# Mutating a minibinder against a DUF6221 family protein

The binder covers a surface of helices and loops, mostly in the N-terminal half of its target, a DUF6221 family protein from Actinomycetes. Leucine, valine, methionine and proline side chains lie across this surface, interspersed with charged residues.

Target sequence: MTIVEFLTARLDEDEAVARALIGSPLAGELMGAGVPLPRTPEGLRFMAYNLPQRVLIEVEAKRRIVALHSGDAAWCSWSQDANERHGDGPDCDTLRLLALPHADHPDYDEAWRL

Starting minibinder, 70 residues: MKLSKEQIQRLIVANRYAYAVASRKAGGEDLDEDEKKIFKMSTNEIIKAFKKKYPEQFEKVVRIAKEILQ

In silico complex, binder last:
Amino acid sequence: MTIVEFLTARLDEDEAVARALIGSPLAGELMGAGVPLPRTPEGLRFMAYNLPQRVLIEVEAKRRIVALHSGDAAWCSWSQDANERHGDGPDCDTLRLLALPHADHPDYDEAWRL
Amino acid sequence: MKLSKEQIQRLIVANRYAYAVASRKAGGEDLDEDEKKIFKMSTNEIIKAFKKKYPEQFEKVVRIAKEILQ
């Protein structure tokens, strides 16, 4: 699995969940479904910040970053040789940094770690 | 590749528990030892932990997630 395939899969997962929640009148019932909720204003603000609409905005931005650093567009400033084109390889520091929050995922490759 | 409804359901269930715990931590609440561990778990491990810790709430969340995905 290439790093681009890995990142795309993680973004597809986040998008699918967010779209299912945005499209459903039952999303409010899910939020109230009896898992202990934050008791503090700070915890409630954190939970509100991570709404599905925010997730979709972040997914779109991350997809554009991946596109800038993959395929024929991959003349990123972090390549090991600015005269060589980047493919979908794991040598791009930007893609490696995007993958890093997923380091505990079973499909994560430790060779990607910075 | 297109995710199955079952895969999306599992993510919804895992995310509901993980986000509740993360939100309580962000608010400064003390988490018990079981809850502290979830930030290093896979989706399947989080689901198992959720069912073990809050079995009634787990079943309710599963039911609602299935209804969302109908």

All structures and binding changes here are computed predictions, and none comes from a lab measurement. Each round mutates the best design so far and is compared with it. Mutation names always refer to the binder.

Round 1. I68E makes predicted affinity fall sharply. In the starting design, Ile68 in binder helix 4 rests against the target's Ala20, Ser24, Leu26 and Leu30. With glutamate there, no bound arrangement can be predicted with confidence. A charged carboxylate is probably too costly to bury in this largely nonpolar patch, and Ile68 stays.

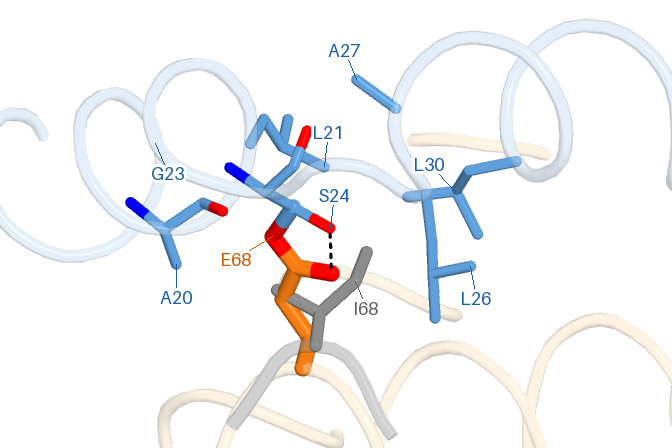
I68E beside target Ala20, Ser24, Leu26 and Leu30, with the old side chain in gray, the new one in orange and target residues in blue. Only one of the repeated predictions is pictured each time, with dashes for its possible hydrogen bonds; some don't hold up in repeat predictions, and the text doesn't count them.

Round 2. With E67K, predicted affinity rises by a large margin. Glu67 in binder helix 4 only grazes the target's Leu26, whereas lysine packs against it, plausibly through its longer hydrocarbon stem. Elsewhere, binder Ala20 and Glu29 stop packing on target Val35 and Arg39 respectively, and binder Gln57 loses its hydrogen bond to the backbone of target Gly34. The contacts alone do not account for so large a gain. E67K is carried forward.

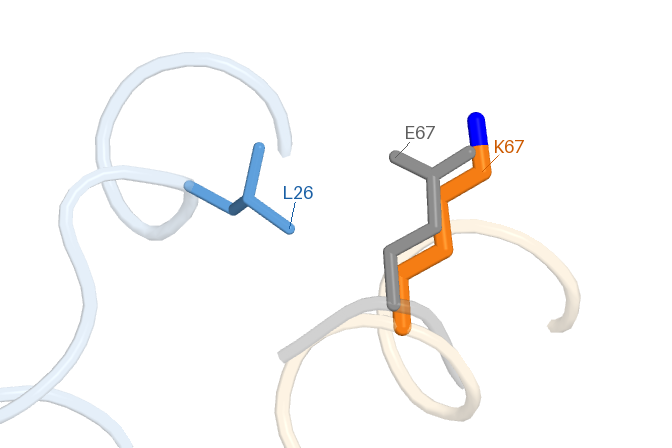
E67K next to target Leu26.

Round 3. L11K leaves predicted affinity about level. Leu11 in binder helix 1 lies against the target's Glu13 and Val17. Lysine keeps that packing and adds a salt bridge to Glu13, while binder Ile12 loses touch with Val17. The charge pair may merely offset a weaker nonpolar fit, and the mutation is not kept.

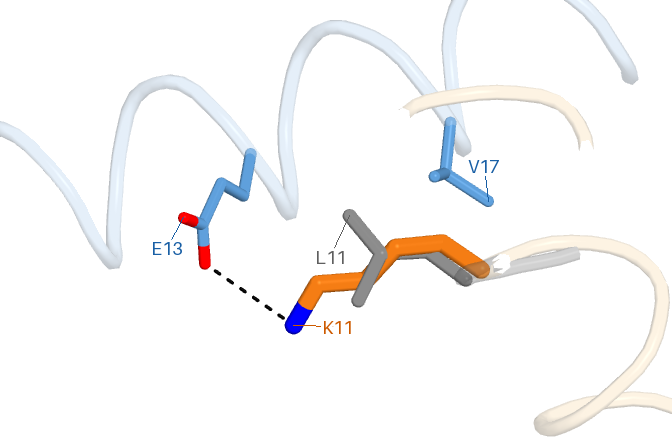
L11K with target Glu13 and Val17.

Round 4. Y19R makes little difference to predicted affinity. Tyr19 in binder helix 1 touches the target's Met31, Phe46, Met47 and Asn50 and hydrogen-bonds to the Met47 backbone. Arginine contacts only Asn50, packing on it and bonding to its backbone. Tyr19 is retained, though its broad footprint appears to be replaceable.

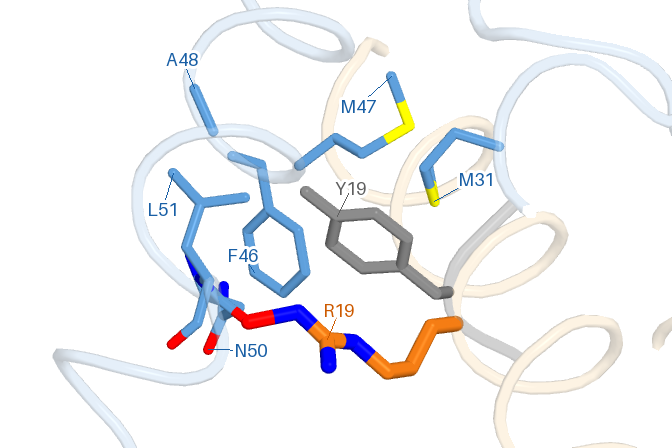
Y19R near target Met31, Phe46, Met47 and Asn50.

Round 5. Predicted affinity also holds steady with Y19D. The short aspartate gives up the tyrosine's packing and hydrogen bond and makes no lasting contact with the target. Together with the arginine result, this suggests that binder position 19 contributes little, however well connected it looks. The best design so far is unchanged.

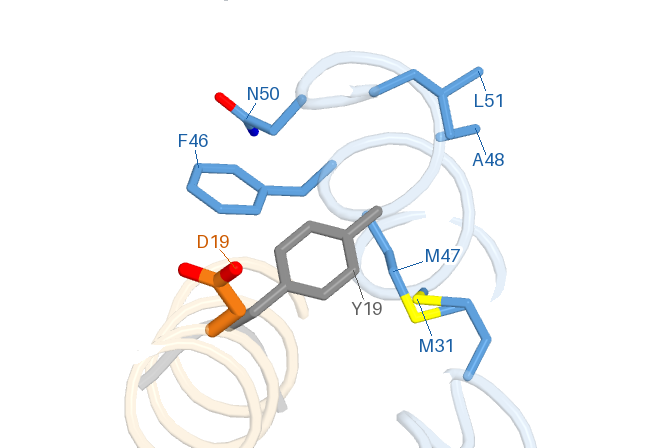
Y19D near target Met31, Phe46, Met47 and Asn50.

Round 6. R16I brings a steep fall in predicted affinity. Arg16 in binder helix 1 stretches over the target's Leu30, Met31 and Val35 and hydrogen-bonds to the backbone of Leu30 and Met31. Isoleucine makes no such bonds and reaches only Leu30. It is nonpolar like the patch, but seems too short to span it, and is dropped.

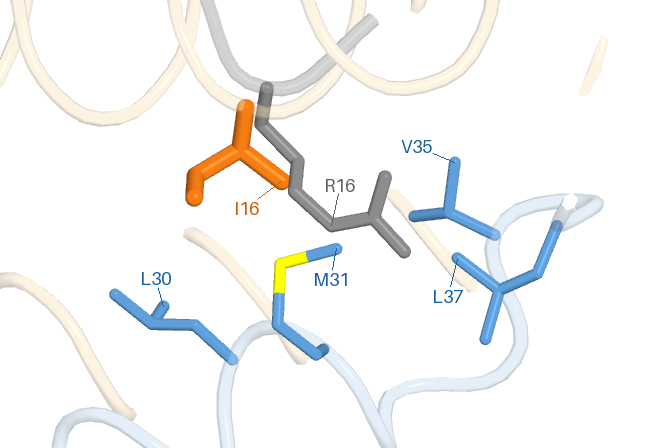
R16I facing target Leu30, Met31 and Val35.

Round 7. After S23M, predicted affinity falls a long way. Serine and methionine at this helix 1 position both contact the target's Pro38, Phe46 and Met47. With methionine, binder Arg24 comes away from target Leu37 and Pro38, and binder Gly27 loses its backbone hydrogen bond to target Thr40, although binder Arg16 and Ala20 make new contacts at target Val35. The larger side chain may disturb how the helix seats, so Ser23 remains.

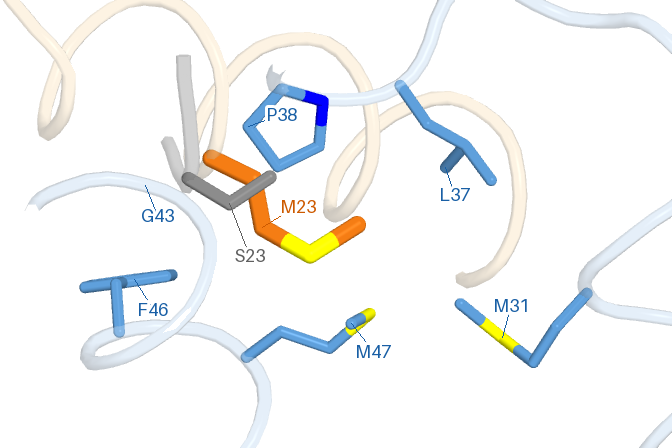
S23M among target Pro38, Phe46 and Met47.

Round 8. S42N raises predicted affinity. Ser42 sits in a binder loop and has no persistent contact with the target. Asparagine is a little longer and reaches the target's Pro106, which probably extends the interface at its edge while keeping the loop polar. S42N joins E67K in the best design so far.

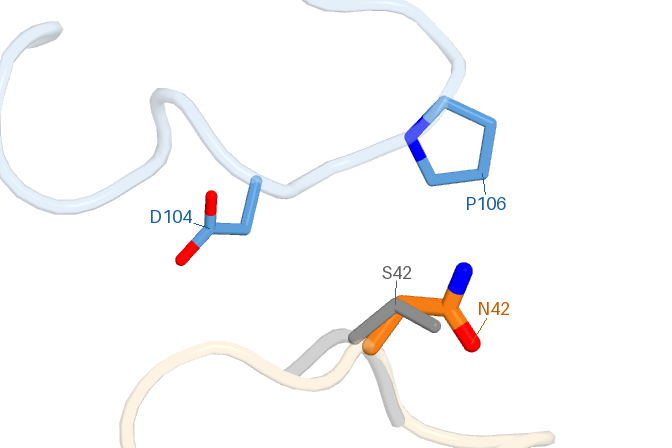
S42N near target Asp104 and Pro106.

Round 9. A20Q causes a large fall in predicted affinity. The binder's Ala20, in helix 1, only brushes target Val35 and Pro36. Glutamine packs on Val35, but binder Phe50 loses that same residue, and binder Arg24 loses target Pro36 and Leu37. The longer side chain appears to displace its neighbours from the target loop, and alanine is kept.

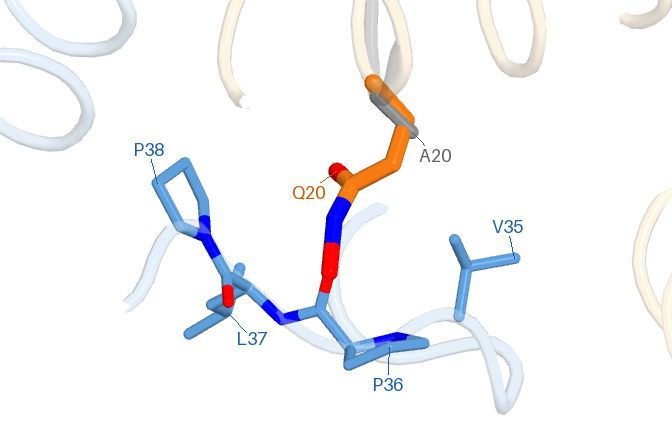
A20Q alongside the target loop from Val35 to Pro38.

Round 10. Predicted affinity falls heavily with R16K. Lysine preserves the arginine's charge, its hydrogen bonds to the backbone of target Leu30 and Met31, and its contact with target Val35. It no longer packs on Leu30 or Met31, however, and binder Tyr19 and Ser23 lose target Met31 and Phe46 respectively. Charge and hydrogen bonds seem insufficient here without coverage of the patch, and the mutation is discarded.

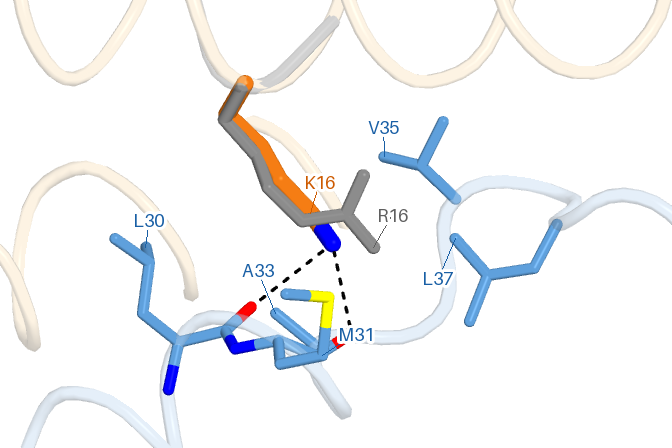
R16K facing target Leu30, Met31 and Val35.

Round 11. I68F lowers predicted affinity. The ring keeps the isoleucine's contacts with target Ala20 and Leu26, gives up Ser24, and reaches Leu21 and Leu30. Over in helix 1, binder Ile8 and Ile12 leave target Val17, and binder Arg16 loses its bond to the target's Met31 backbone. Phenylalanine suits the nonpolar site better than glutamate does, but its bulk may shift the rest of the binder. Ile68 stays.

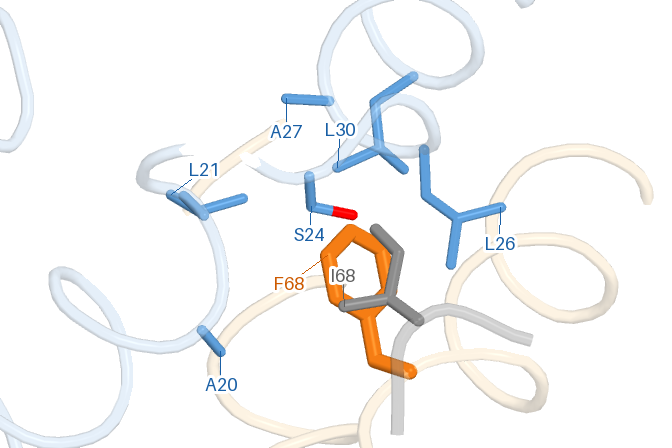
I68F among target Ala20, Leu21, Ser24, Leu26 and Leu30.

Round 12. With R16F, predicted affinity rises. Phenylalanine cannot form the arginine's hydrogen bonds, yet it still covers the target's Leu30, Met31 and Val35. Binder Ile68 gains target Ala27, while binder Ile12 loses target Leu30 and binder Tyr19 loses target Met31 and Phe46. Arginine and phenylalanine both span the patch, unlike isoleucine and lysine, so coverage is probably what matters, and the ring provides it without burying a charge. R16F is carried forward with E67K/S42N.

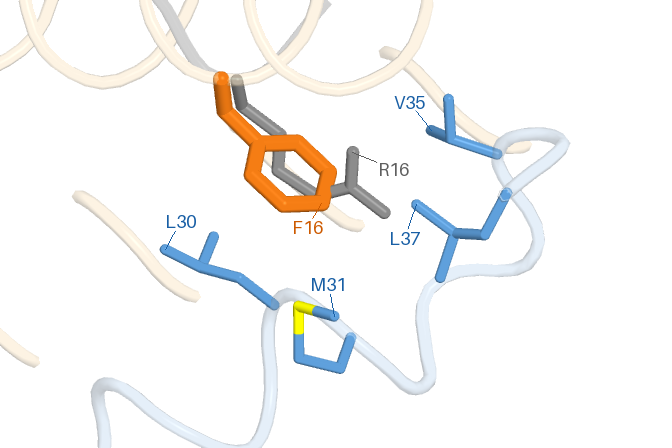
R16F facing target Leu30, Met31 and Val35.

Round 13. I8V has no clear effect on predicted affinity. Valine at this spot in binder helix 1 touches the target's Ala16 and Val17, just as isoleucine does. The extra carbon of Ile8 seems to add little, and the best design so far stands.

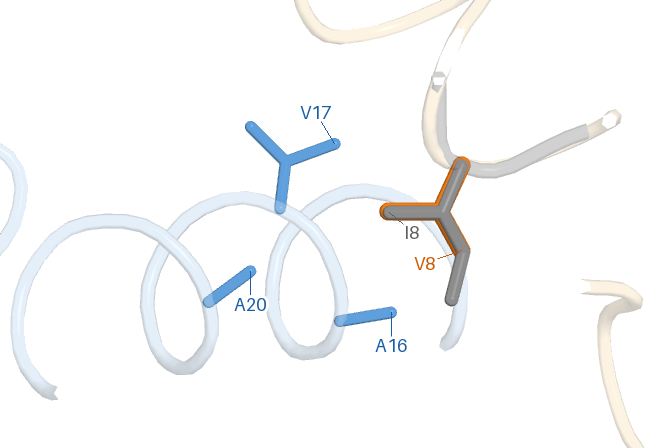
I8V with target Ala16, Val17 and Ala20.

Round 14. Predicted affinity falls steeply with I64F. Ile64 in binder helix 4 fits against the target's Glu29 and Leu30, while the phenylalanine variant yields no reliable model of the complex. There are no new contacts to interpret, but a rigid ring may be too large for the space between the helices. Ile64 is kept.

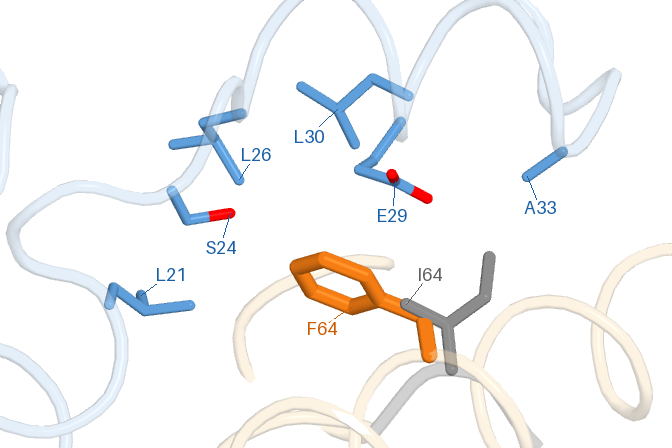
I64F near target Leu26, Glu29 and Leu30.

Round 15. S23M, now in the E67K/S42N/R16F background, again makes predicted affinity fall, though less severely. Methionine retains the serine's contacts with target Pro38, Phe46 and Met47 and adds Asn50. Binder Lys67 picks up target Leu26, but binder Ala22 loses target Phe46. The contacts that shift differ from those in round 7, so the mechanism is uncertain, but both results suggest that a small residue fits better. Ser23 stays.

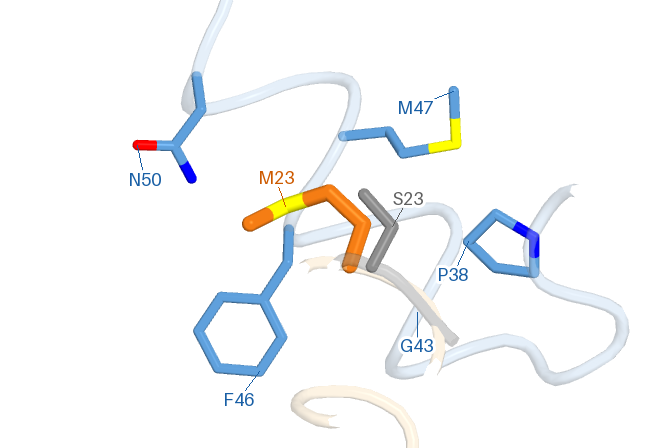
S23M among target Pro38, Phe46, Met47 and Asn50.

Round 16. F50V produces a large fall in predicted affinity. Phe50 reaches from binder helix 3 to the target's Val35, whereas valine has no stable target contact. Binder Ala22 also loses target Phe46. The ring probably helps enclose Val35 and may support the binder's own fold as well, so it is retained.

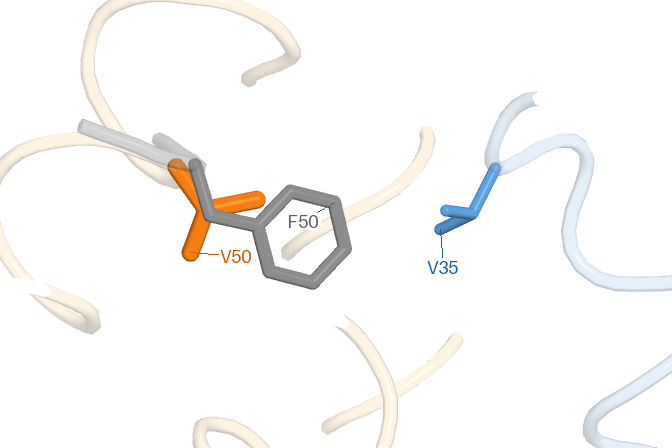
F50V opposite target Val35.

Round 17. Predicted affinity is essentially unchanged by A22E. Ala22 in binder helix 1 touches the target's Phe46, and glutamate does the same. The position is probably open enough for the carboxylate to stay in water. With nothing gained, the mutation is not adopted.

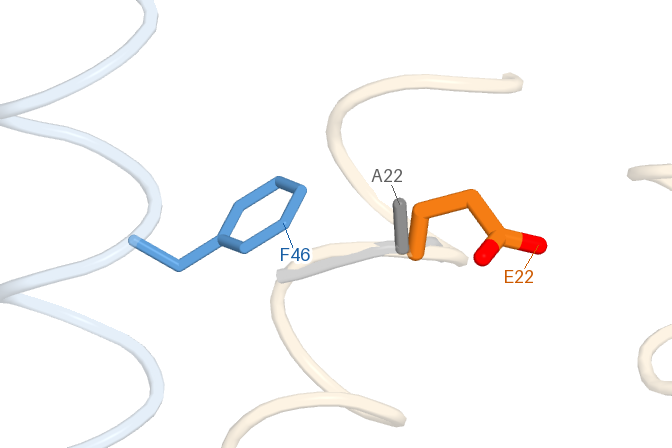
A22E next to target Phe46.

Round 18. R24W sends predicted affinity sharply down. Arg24 in binder helix 1 lies along the target's Pro36, Leu37 and Pro38. Tryptophan keeps the prolines, exchanges Leu37 for Val35 and hydrogen-bonds to the Pro36 backbone. Elsewhere, binder Tyr19 and Lys67 gain target Phe46 and Leu26 respectively, and binder Ile68 loses target Ala27. These contacts do not readily explain the loss, though a flexible arginine may follow the loop better than a rigid indole. Arg24 remains.

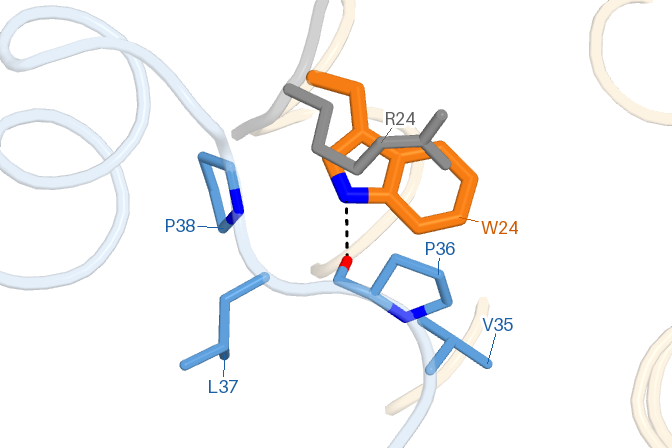
R24W alongside the target loop from Val35 to Pro38.

The best design overall is R16F/S42N/E67K. Its predicted affinity is far above that of the starting design, and its interface is modelled with confidence.

Final sequence: MKLSKEQIQRLIVANFYAYAVASRKAGGEDLDEDEKKIFKMNTNEIIKAFKKKYPEQFEKVVRIAKKILQ

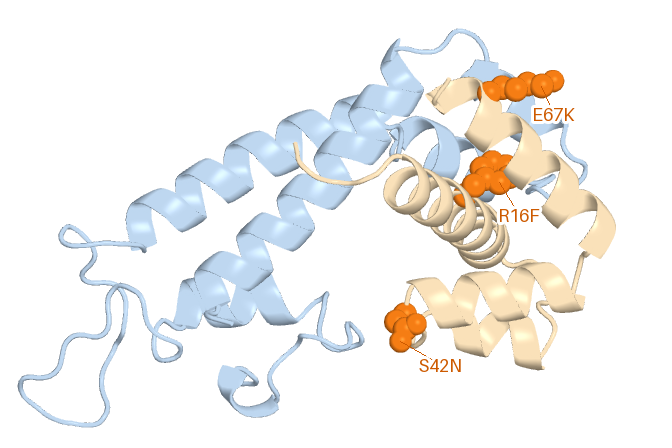
The final complex, with the target in pale blue, the binder in pale orange and the side chains changed by R16F/S42N/E67K as orange spheres.

For this target, the predictions favor a binder that covers the nonpolar stretch from target Leu26 to Pro38 with well-fitted side chains. Binder position 16 does best with a broad ring across target Leu30, Met31 and Val35, and Phe50 appears to be needed against Val35. Isoleucine is preferred at binder positions 64 and 68, and arginine at 24 along the target loop. At the margins, the predictions favor binder Lys67 near target Leu26 and binder Asn42 near target Pro106.

Binder positions 8, 11, 19 and 22 tolerate the mutations tried, and an added salt bridge or hydrogen bond does not by itself raise predicted affinity. The changes the predictions disfavor are enlarging binder Ala20 or Ser23, putting an aromatic ring at 24, 64 or 68, introducing a negative charge at 68, shrinking Phe50, and using a side chain at 16 that covers only part of the patch.